Side-chain swaps in an antibody Fv modelled against a DUF1330 protein

The target is a DUF1330 domain-containing protein from Gammaproteobacteria.

Target sequence: MSAYVIVEITDKDDAAKNRYAQAAGPIVEGFGGKFVARGPVTVLHGAGALERGLVIEFTDREAALTWYHSPEYQALIEIRNIAFDSRFVLIG

Starting Fv, with its heavy chain (HC) and light chain (LC) each numbered sequentially: VH: EVQLVESGGDLVKPGGSLKLSCAASGFIIEKYFISWVRQTPDKRLEWVATILIILDLIYYPDTVKGRFTISRDNAKNTLYLQMSSLKSEDTAMYYCTRRGYFGKGGRNQADYWGQGTSVTVSS VL: NIMMTQSPSSLAVSAGEKVTMNCKSSQSLLNEYTKKNYLAWYQQKPGQSPKLLIYWASKRASGVPDRFTGSGSGTDFTLTISSVQTEDLAVYYCHQNYKVSQSTFGGGTKLEIK

Predicted structure:
Amino acid sequence: MSAYVIVEITDKDDAAKNRYAQAAGPIVEGFGGKFVARGPVTVLHGAGALERGLVIEFTDREAALTWYHSPEYQALIEIRNIAFDSRFVLIG
Amino acid sequence: EVQLVESGGDLVKPGGSLKLSCAASGFIIEKYFISWVRQTPDKRLEWVATILIILDLIYYPDTVKGRFTISRDNAKNTLYLQMSSLKSEDTAMYYCTRRGYFGKGGRNQADYWGQGTSVTVSS
Amino acid sequence: NIMMTQSPSSLAVSAGEKVTMNCKSSQSLLNEYTKKNYLAWYQQKPGQSPKLLIYWASKRASGVPDRFTGSGSGTDFTLTISSVQTEDLAVYYCHQNYKVSQSTFGGGTKLEIK
């Protein structure tokens, strides 16, 4: 059963965003993740949406958790928090 | 062939400054965590700086924070360690090390070390 | 900071003997998701740079003879040399990098050959 990481973000700092983006994609892919959707968020119902979203597919829940908690990805979180307001959830 | 070559070690007086170089070949330094590690005369090893160039992430322990600064020249595939306000306890052999490759789930351990460059801080 | 304690500080053995040395960390080095212990062993022969022997607590680095065995998990780790050779004269260091932002070496175990 595939697992999905749903990410919503609003940009805060363009320099930090560019630095994060250079590393985040290769790390996701190195742990077997695939970016299967991305784009602006349009609210169909509800409040409190962030501006952009992306969906990352992993083989299973364990693969997604292994990626997120890896030393490689965890090293990015400081710059990620400078770059964005963000929300990460795992479904699957 | 992966190589790291340190240079720039010298004898300096307390309060002085020195710039060390780490020239890398056989790999692109931007995609690895690269560290400076020093070995004091009593043979203890101490980490003194880590950089991941592609993210411009730089970490220092409190013992050197504010006194040591990493910089780089990507065209020369070279890192620098600028040391200022040097103290006698900064006397050591300074090694440049390659740590884990980010993005591939690899090990985050120093798998290549240079030969070291000797720094002596003495009056 | 994670503190690393090695024991003994030195030991002397005859060639062919088995050697065991220990490393203890002040907190767990096991990442429950990656299933890896972020503990390494380095060998430093006289006049040389340190050389990686073992990573992830028990995985031998390329070219390391199988007489070197790493074991342990969490906070307690062991390096074993099953039949010491004269070229194994060195100081052995354990090292943690549980987070990339901070790393710590043990104080070393000096191995002498009688």
């Amino acid at each position: 059963m595939s697992a999905y990481v749903i990410v919503e973000i609003t940009d805060k700092d363009d320099a930090a965003k560019n630095r994060y983006a250079q590393a985040a994609g290769p790390i996701v892919e190195g742990f077997g993740g695939k970016f299967v959707a991305r784009g602006p968020v349009t609210v169909l119902h509800g409040a409190g949406a962030l501006e952009r979203g992306l969906v990352i597919e992993f083989t299973d829940r364990e693969a997604a958790l292994t990626w997120y908690h890896s030393p490689e990805y965890q090293a990015l979180i400081e710059i990620r928090n400078i770059a964005f307001d963000s929300r990460f959830v795992l479904i699957g | 062939e992966v190589q790291l070559v340190e240079s720039g070690g010298d004898l300096v007086k307390p309060g002085g400054s020195l710039k060390l170089s780490c020239a890398a070949s056989g790999f692109i330094i931007e995609k690895y965590f690269i560290s400076w590690v020093r070995q004091t005369p009593d043979k203890r090893l101490e980490w003194v700086a880590t950089i991941l160039i592609i993210l411009d992430l730089i970490y220092y322990p409190d013992t050197v924070k504010g006194r040591f600064t990493i910089s780089r020249d990507n065209a020369k595939n070279t890192l620098y360690l600028q040391m200022s306000s040097l103290k006698s306890e900064d006397t050591a052999m300074y090694y440049c090390t390659r740590r884990g490759y980010f993005g591939k789930g690899g090990r985050n351990q120093a798998d290549y070390w240079g030969q070291g460059t000797s720094v002596t801080v003495s009056s | 900071n994670i503190m690393m304690t090695q024991s003994p500080s030195s030991l002397a053995v005859s060639a062919g003997e088995k050697v065991t040395m220990n490393c203890k960390s002040s907190q767990s080095l096991l990442n429950e998701y990656t299933k890896k212990n972020y503990l390494a062993w380095y060998q430093q022969k006289p006049g040389q740079s340190p050389k990686l022997l073992i990573y992830w607590a028990s995985k031998r680095a390329s070219g390391v003879p199988d007489r070197f065995t790493g074991s342990g998990s969490g906070t307690d780790f062991t390096l074993t040399i099953s039949s010491v050779q004269t070229e194994d004269l060195a100081v052995y260091y354990c090292h943690q990098n549980y987070k990339v932002s901070q790393s710590t070496f043990g104080g070393g175990t000096k191995l002498e050959i009688k």

All structures and changes in binding described here are computed predictions, and none has been measured.

Round 1 pairs HC G106N with LC Y38L. The glycine, in CDR-H3, hydrogen bonds through its backbone to target E72, and the tyrosine, in CDR-L1, rests against target P71. Introducing these swaps greatly lowers the predicted affinity, so the starting design remains the running best. The variant cannot be placed reliably on the target. Aromatic rings stack well against proline, so losing the tyrosine may matter, but the two swaps cannot be judged separately.

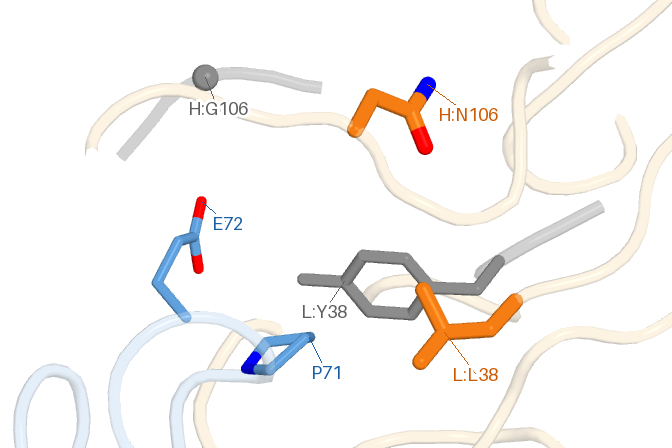
LC Y38L and HC G106N beside target P71 and E72, with old side chains in gray, new ones in orange and target residues in blue. In every panel, a dashed line is a polar contact in that particular model; a bond that most other predictions lack is treated as absent in the text.

Round 2 combines HC L57N and LC Y33F. The leucine grazes target A75 and I79, while the tyrosine lies against target L65 and H69 and makes a backbone hydrogen bond with T66. Should these swaps be made, recognition of the target is predicted to deteriorate, and neither is kept. No dependable pose emerges. A polar amide may suit the nonpolar A75 and I79 poorly, although the lost tyrosine hydroxyl could also contribute.

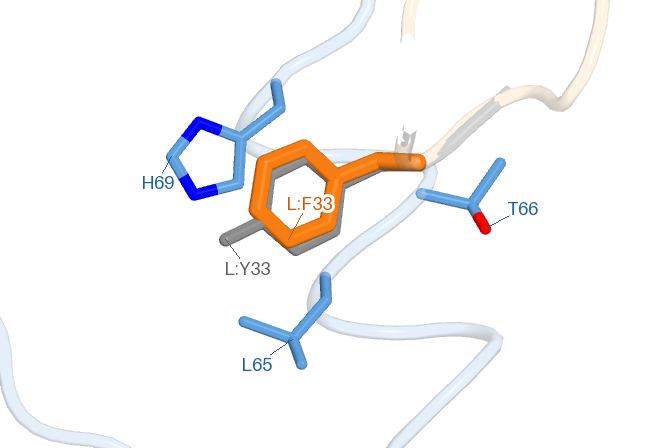
LC Y33F with target L65, T66 and H69.

Round 3 tries HC I54V and HC G105E. I54, in CDR-H2, leans on target Q22, and G105 only brushes target F31 and E72. Following these swaps, the Fv is expected to bind about as strongly as before, and the running best stands. Valine preserves the Q22 contact, and glutamate settles against F31. The shorter branched side chain appears sufficient at position 54.

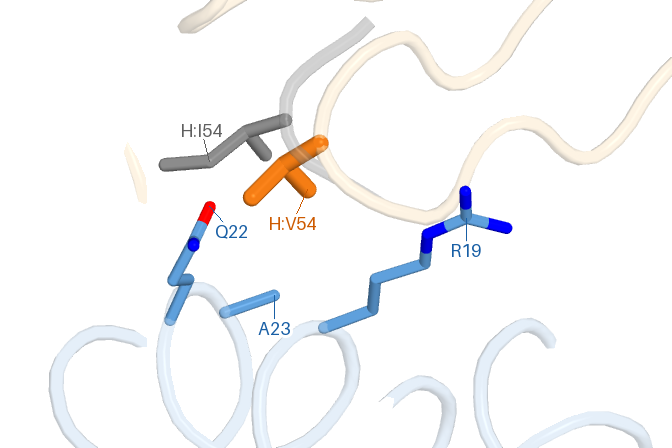
HC I54V with target R19, Q22 and A23.

Round 4 makes HC K104T and LC Y38M. The lysine has no lasting contact with the target, whereas the tyrosine meets target P71. Introducing the pair sharply lowers the computed affinity, and it is discarded. The placement of the Fv becomes uncertain. Both replacements of Y38 have now accompanied a large setback, which suggests that a flat ring serves P71 better than an aliphatic chain, though neither was tested alone.

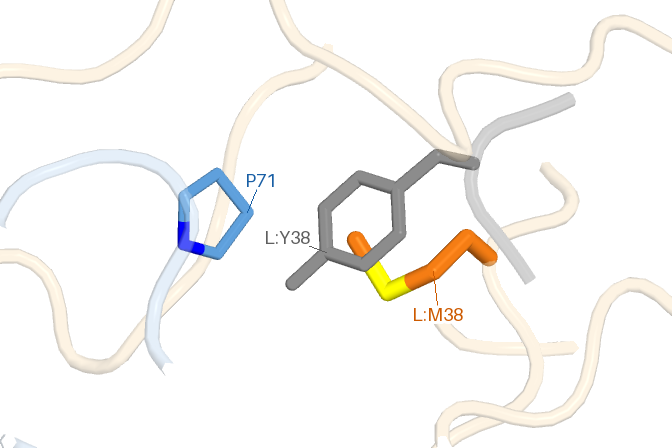
LC Y38M with target P71.

Round 5 makes a single swap, HC L55A. This CDR-H2 leucine presses against target R19, A23 and L76, and forms a backbone hydrogen bond with R19. With this swap, modelled recognition improves greatly, and the variant becomes the running best. Alanine keeps the hydrogen bond while giving up the side-chain packing. The leucine probably crowds the space between the target helices, and a methyl group may let the loop sit more comfortably.

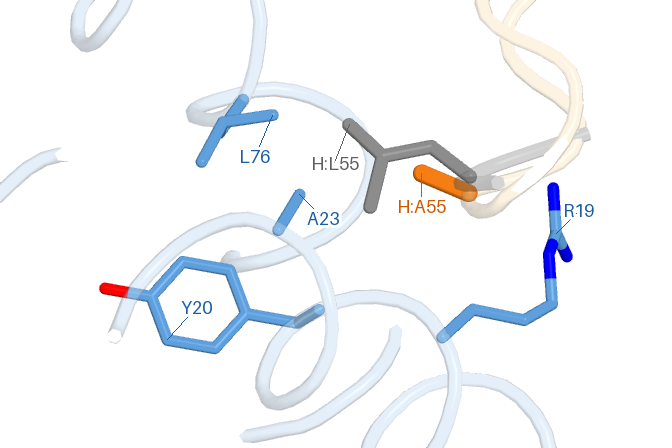
HC L55A with target R19, Y20, A23 and L76.

Round 6 tests HC K104H on the design carrying A55. Here the lysine just reaches target G30. Following the swap, predicted binding is about as strong as before, so lysine stays. Histidine makes only a glancing contact, with target E72. In this pose, the position seems too peripheral for the difference to matter.

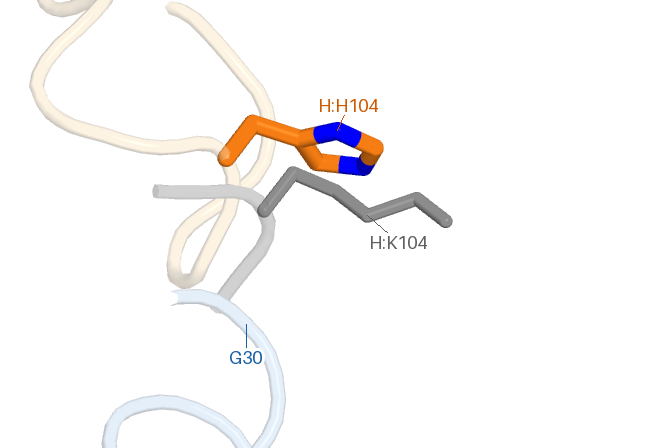
HC K104H with target G30.

Round 7 joins LC N31E to LC V100I. The asparagine hydrogen bonds to the backbone of target H69, and the valine, in CDR-L3, contacts target P71 and A75. Introducing both lowers the predicted affinity, and they are dropped. Glutamate touches H69 without the hydrogen bond, and isoleucine only skims P71 and A75. HC F33 gains contact with A75, but LC Y33 loses its bond to target T66 and LC T34 leaves target S70. A carboxylate cannot donate a hydrogen bond as an amide can, which may help explain the loosening of CDR-L1.

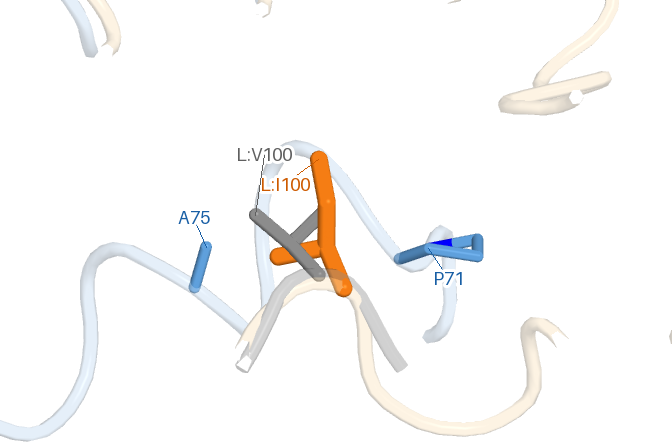
LC V100I with target P71 and A75.

Round 8 is HC L57W, at a leucine that now lies against target I79. Should this swap be made, recognition is expected to deteriorate severely, so leucine is retained. Tryptophan hydrogen bonds to the backbone of target A75, HC I54 reaches target A23, and HC D56 forms a salt bridge with target R19. However, HC A55 and D56 lose their backbone hydrogen bonds with R19, and HC Y59 loses its bond to A75. The bulky indole apparently disturbs CDR-H2 more than the new contacts can repay.

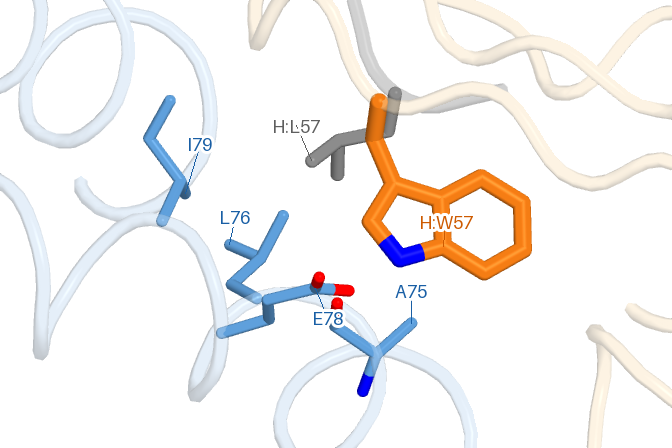
HC L57W with target A75, L76, E78 and I79.

Round 9 combines HC F102Y and HC G106Q. The phenylalanine touches target I27, and the glycine has its backbone bond to target E72. Following these swaps, computed binding stays much the same, and neither is adopted. Tyrosine spreads across target A23, P26 and I27, while glutamine finds no stable partner. A gain may offset a loss, or both changes may matter little. Evidently position 106 need not always be glycine.

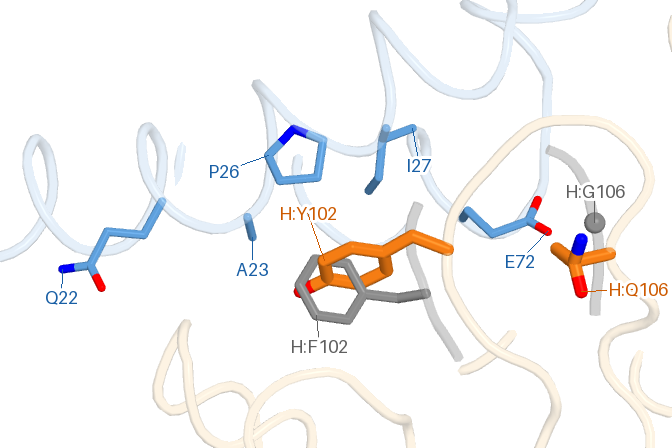
HC F102Y and HC G106Q with target Q22, A23, P26, I27 and E72.

Round 10 makes HC A55Q and HC Y59R. The alanine holds its backbone hydrogen bond with target R19, and the tyrosine bonds to the backbone of target A75. Introducing these swaps greatly lowers the predicted affinity, leaving the running best unchanged. The complex has no trustworthy pose. Glutamine restores bulk where trimming helped, a plausible cause, but replacing a ring with a flexible, charged arginine could also be costly.

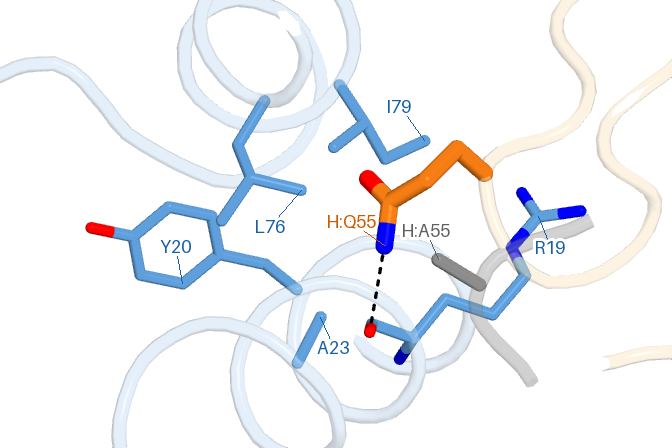
HC A55Q with target R19, Y20, A23, L76 and I79.

Round 11 pairs HC L52S with HC I54Y. L52 lightly touches target A23, and I54 rests on target Q22. With both in place, modelled recognition deteriorates sharply, and they are set aside. No clear binding arrangement is found. Tyrosine may be too large for a site that accepts isoleucine and valine, or serine may remove nonpolar support from CDR-H2.

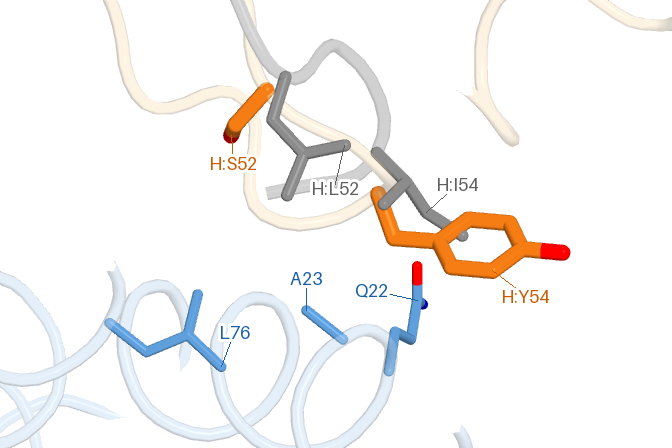
HC I54Y and HC L52S with target Q22, A23 and L76.

Round 12 changes two CDR-L1 neighbours through LC Y33K and LC T34I. The tyrosine contacts target L65 and H69, with a backbone bond to T66, and the threonine touches target T66 and S70. Following these swaps, the Fv is predicted to bind more strongly, and both join HC L55A in the running best. Lysine lies along H69, while isoleucine covers L65, T66 and H69. The pose shifts, bringing HC K31, F33 and I54 against target P26, E72 and A23, respectively. HC Y59 loses its hydrogen bond to target A75, and LC V100 its packing there. Isoleucine plausibly offers the helix a better nonpolar surface, although the credit belongs to the pair.

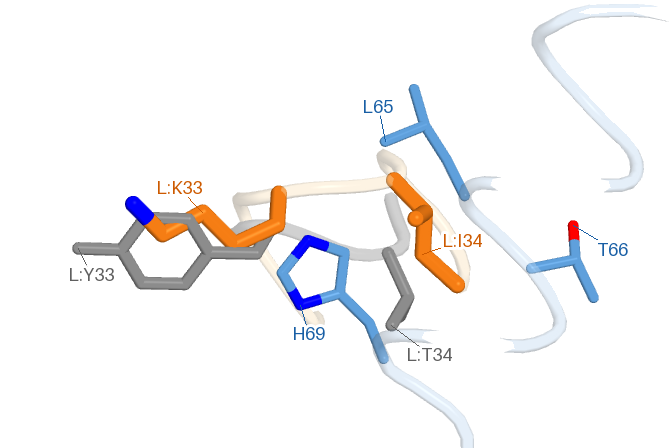
LC T34I and LC Y33K with target L65, T66 and H69, the old binder laid onto the new pose.

Round 13 tests HC R107Q. The backbone of this CDR-H3 arginine hydrogen bonds to that of target G30. Introducing glutamine keeps the predicted affinity about level, so arginine stays. The G30 bond survives, although HC D56 loses its backbone bond with target R19. The tolerance makes sense for a contact that uses main-chain atoms common to both residues.

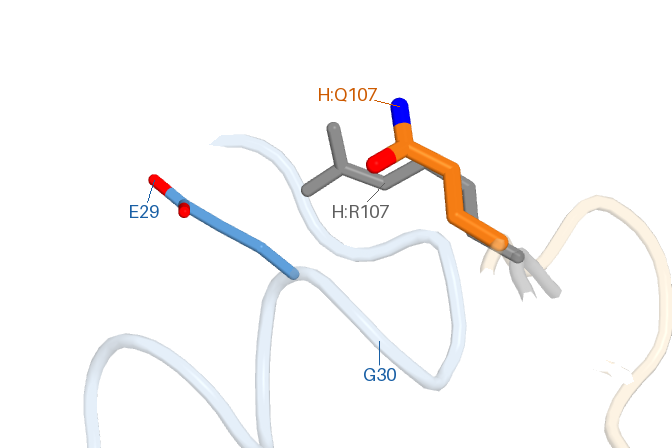
HC R107Q with target E29 and G30.

Round 14 combines HC N108S and LC K36H. The asparagine has no persistent target contact, and the lysine forms a salt bridge with target E62. Should these swaps be made, recognition is computed to improve, and both enter the running best. Serine brushes target G30, and histidine rests against target T66 in place of the salt bridge. HC K104 loses its packing against target D60, LC N31 its bond to H69, and LC V100 its contact with E72. The contacts do not readily explain the gain, though an exposed salt bridge is often worth little in water.

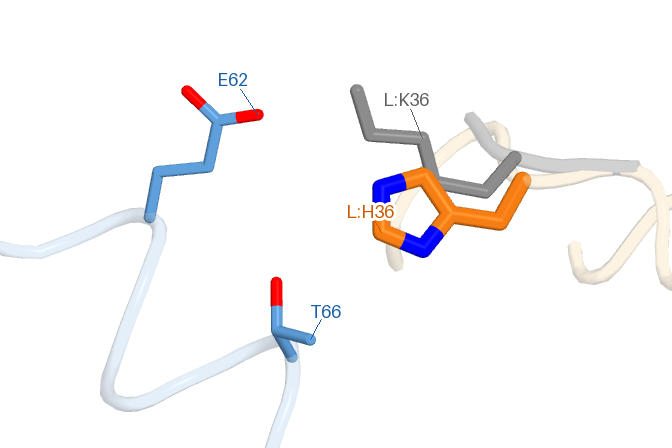
LC K36H with target E62 and T66.

Round 15 makes HC I54P and HC G105D. I54 now contacts target Q22 and A23, and G105 skims target F31, G32 and T59. Following these swaps, expected binding is much weaker, and neither is kept. Proline retains only Q22, aspartate has no stable contact, and HC R107 comes away from target E29 and G30, losing its backbone bond. Proline may constrain CDR-H2, while aspartate may unsettle CDR-H3 near an acidic stretch of the target.

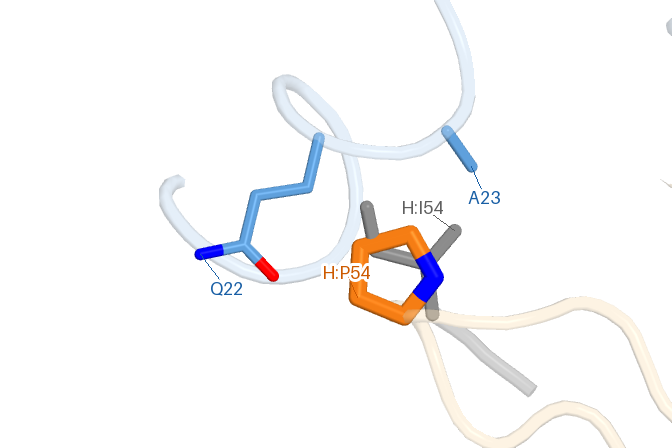
HC I54P with target Q22 and A23.

Round 16 pairs HC A55V with LC N31T. The alanine still has its backbone bond with target R19, and the asparagine is now only in faint contact with target H69. Introducing the pair greatly lowers the modelled affinity, and the running best holds. Valine touches R19 and A23 but lacks the hydrogen bond, and threonine makes no lasting contact. HC L57 leaves target I79, and HC R107 loses E29 and its G30 bond. Crowding at position 55 would fit the leucine and glutamine results, though N31T may share responsibility.

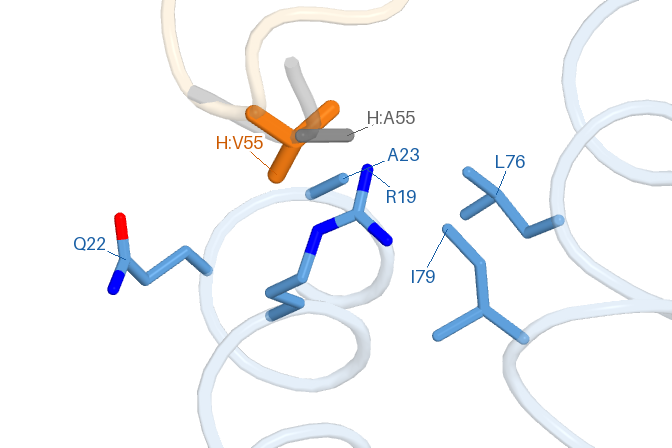
HC A55V with target R19, Q22, A23, L76 and I79.

Round 17 tries HC Y59M and HC K104S. The tyrosine grazes target A75, while the lysine now lies against target T59 and forms a salt bridge with D60. With these swaps, predicted recognition deteriorates greatly, and both are dropped. Neither new residue engages the target steadily. HC R99 gains a salt bridge and LC V100 a contact with target E72, but HC K31 leaves target P26 and HC R107 loses E29 and its G30 bond. K104 may have become a useful anchor since round 6, when it had no salt bridge, although Y59M could also contribute.

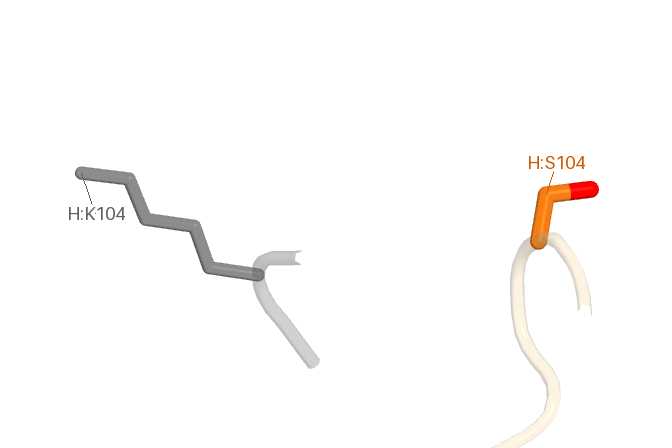
HC K104S, the old binder laid onto the new pose, with no target residue close enough to be drawn.

The best design overall comes from round 14 and carries HC L55A and N108S with LC Y33K, T34I and K36H. Its interface is modelled with confidence, and it is predicted to bind far more strongly than the starting Fv.

Final sequence: VH: EVQLVESGGDLVKPGGSLKLSCAASGFIIEKYFISWVRQTPDKRLEWVATILIIADLIYYPDTVKGRFTISRDNAKNTLYLQMSSLKSEDTAMYYCTRRGYFGKGGRSQADYWGQGTSVTVSS VL: NIMMTQSPSSLAVSAGEKVTMNCKSSQSLLNEKIKHNYLAWYQQKPGQSPKLLIYWASKRASGVPDRFTGSGSGTDFTLTISSVQTEDLAVYYCHQNYKVSQSTFGGGTKLEIK

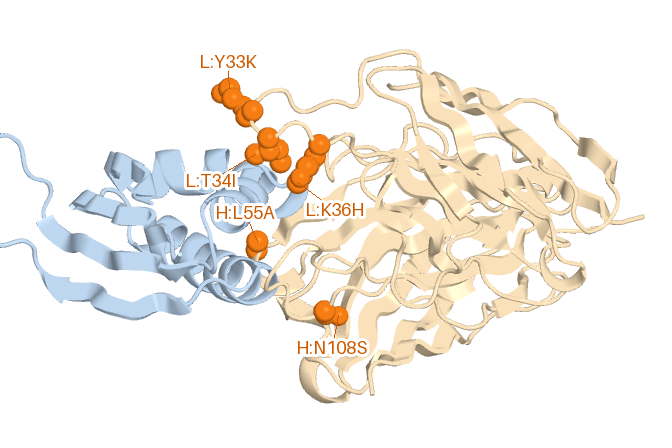
The whole final complex, with the target in pale blue, the binder in pale orange and side chains that differ from the start as orange spheres.

For this largely helical site, the predictions favor a compact CDR-H2. The clearest preference is alanine at HC 55, with backbone hydrogen bonds from HC 55 and 56 to target R19. Beside it, a branched aliphatic residue at HC 54 suits target Q22 and A23, and leucine at HC 57 suits I79. In CDR-H3, the final model has HC Y101 covering target I27, G30, F31 and E72, a role no swap tested. The lysine at HC 104 pairs with target D60, and the backbone of HC 107 bonds to G30 with either arginine or glutamine.

On the light chain, the predictions favor lysine and isoleucine together at LC 33 and 34, against target L65 and H69, and histidine at LC 36, against T66, in the company of HC S108. Tyrosine at LC 38 and valine at LC 100 are worth keeping against target P71. The models argue most directly against extra bulk at HC 55 and 57. Paired swaps also counsel against proline or tyrosine at HC 54, losing the ring at LC 38 or HC 59, and changes that pull CDR-H3 away from target G30.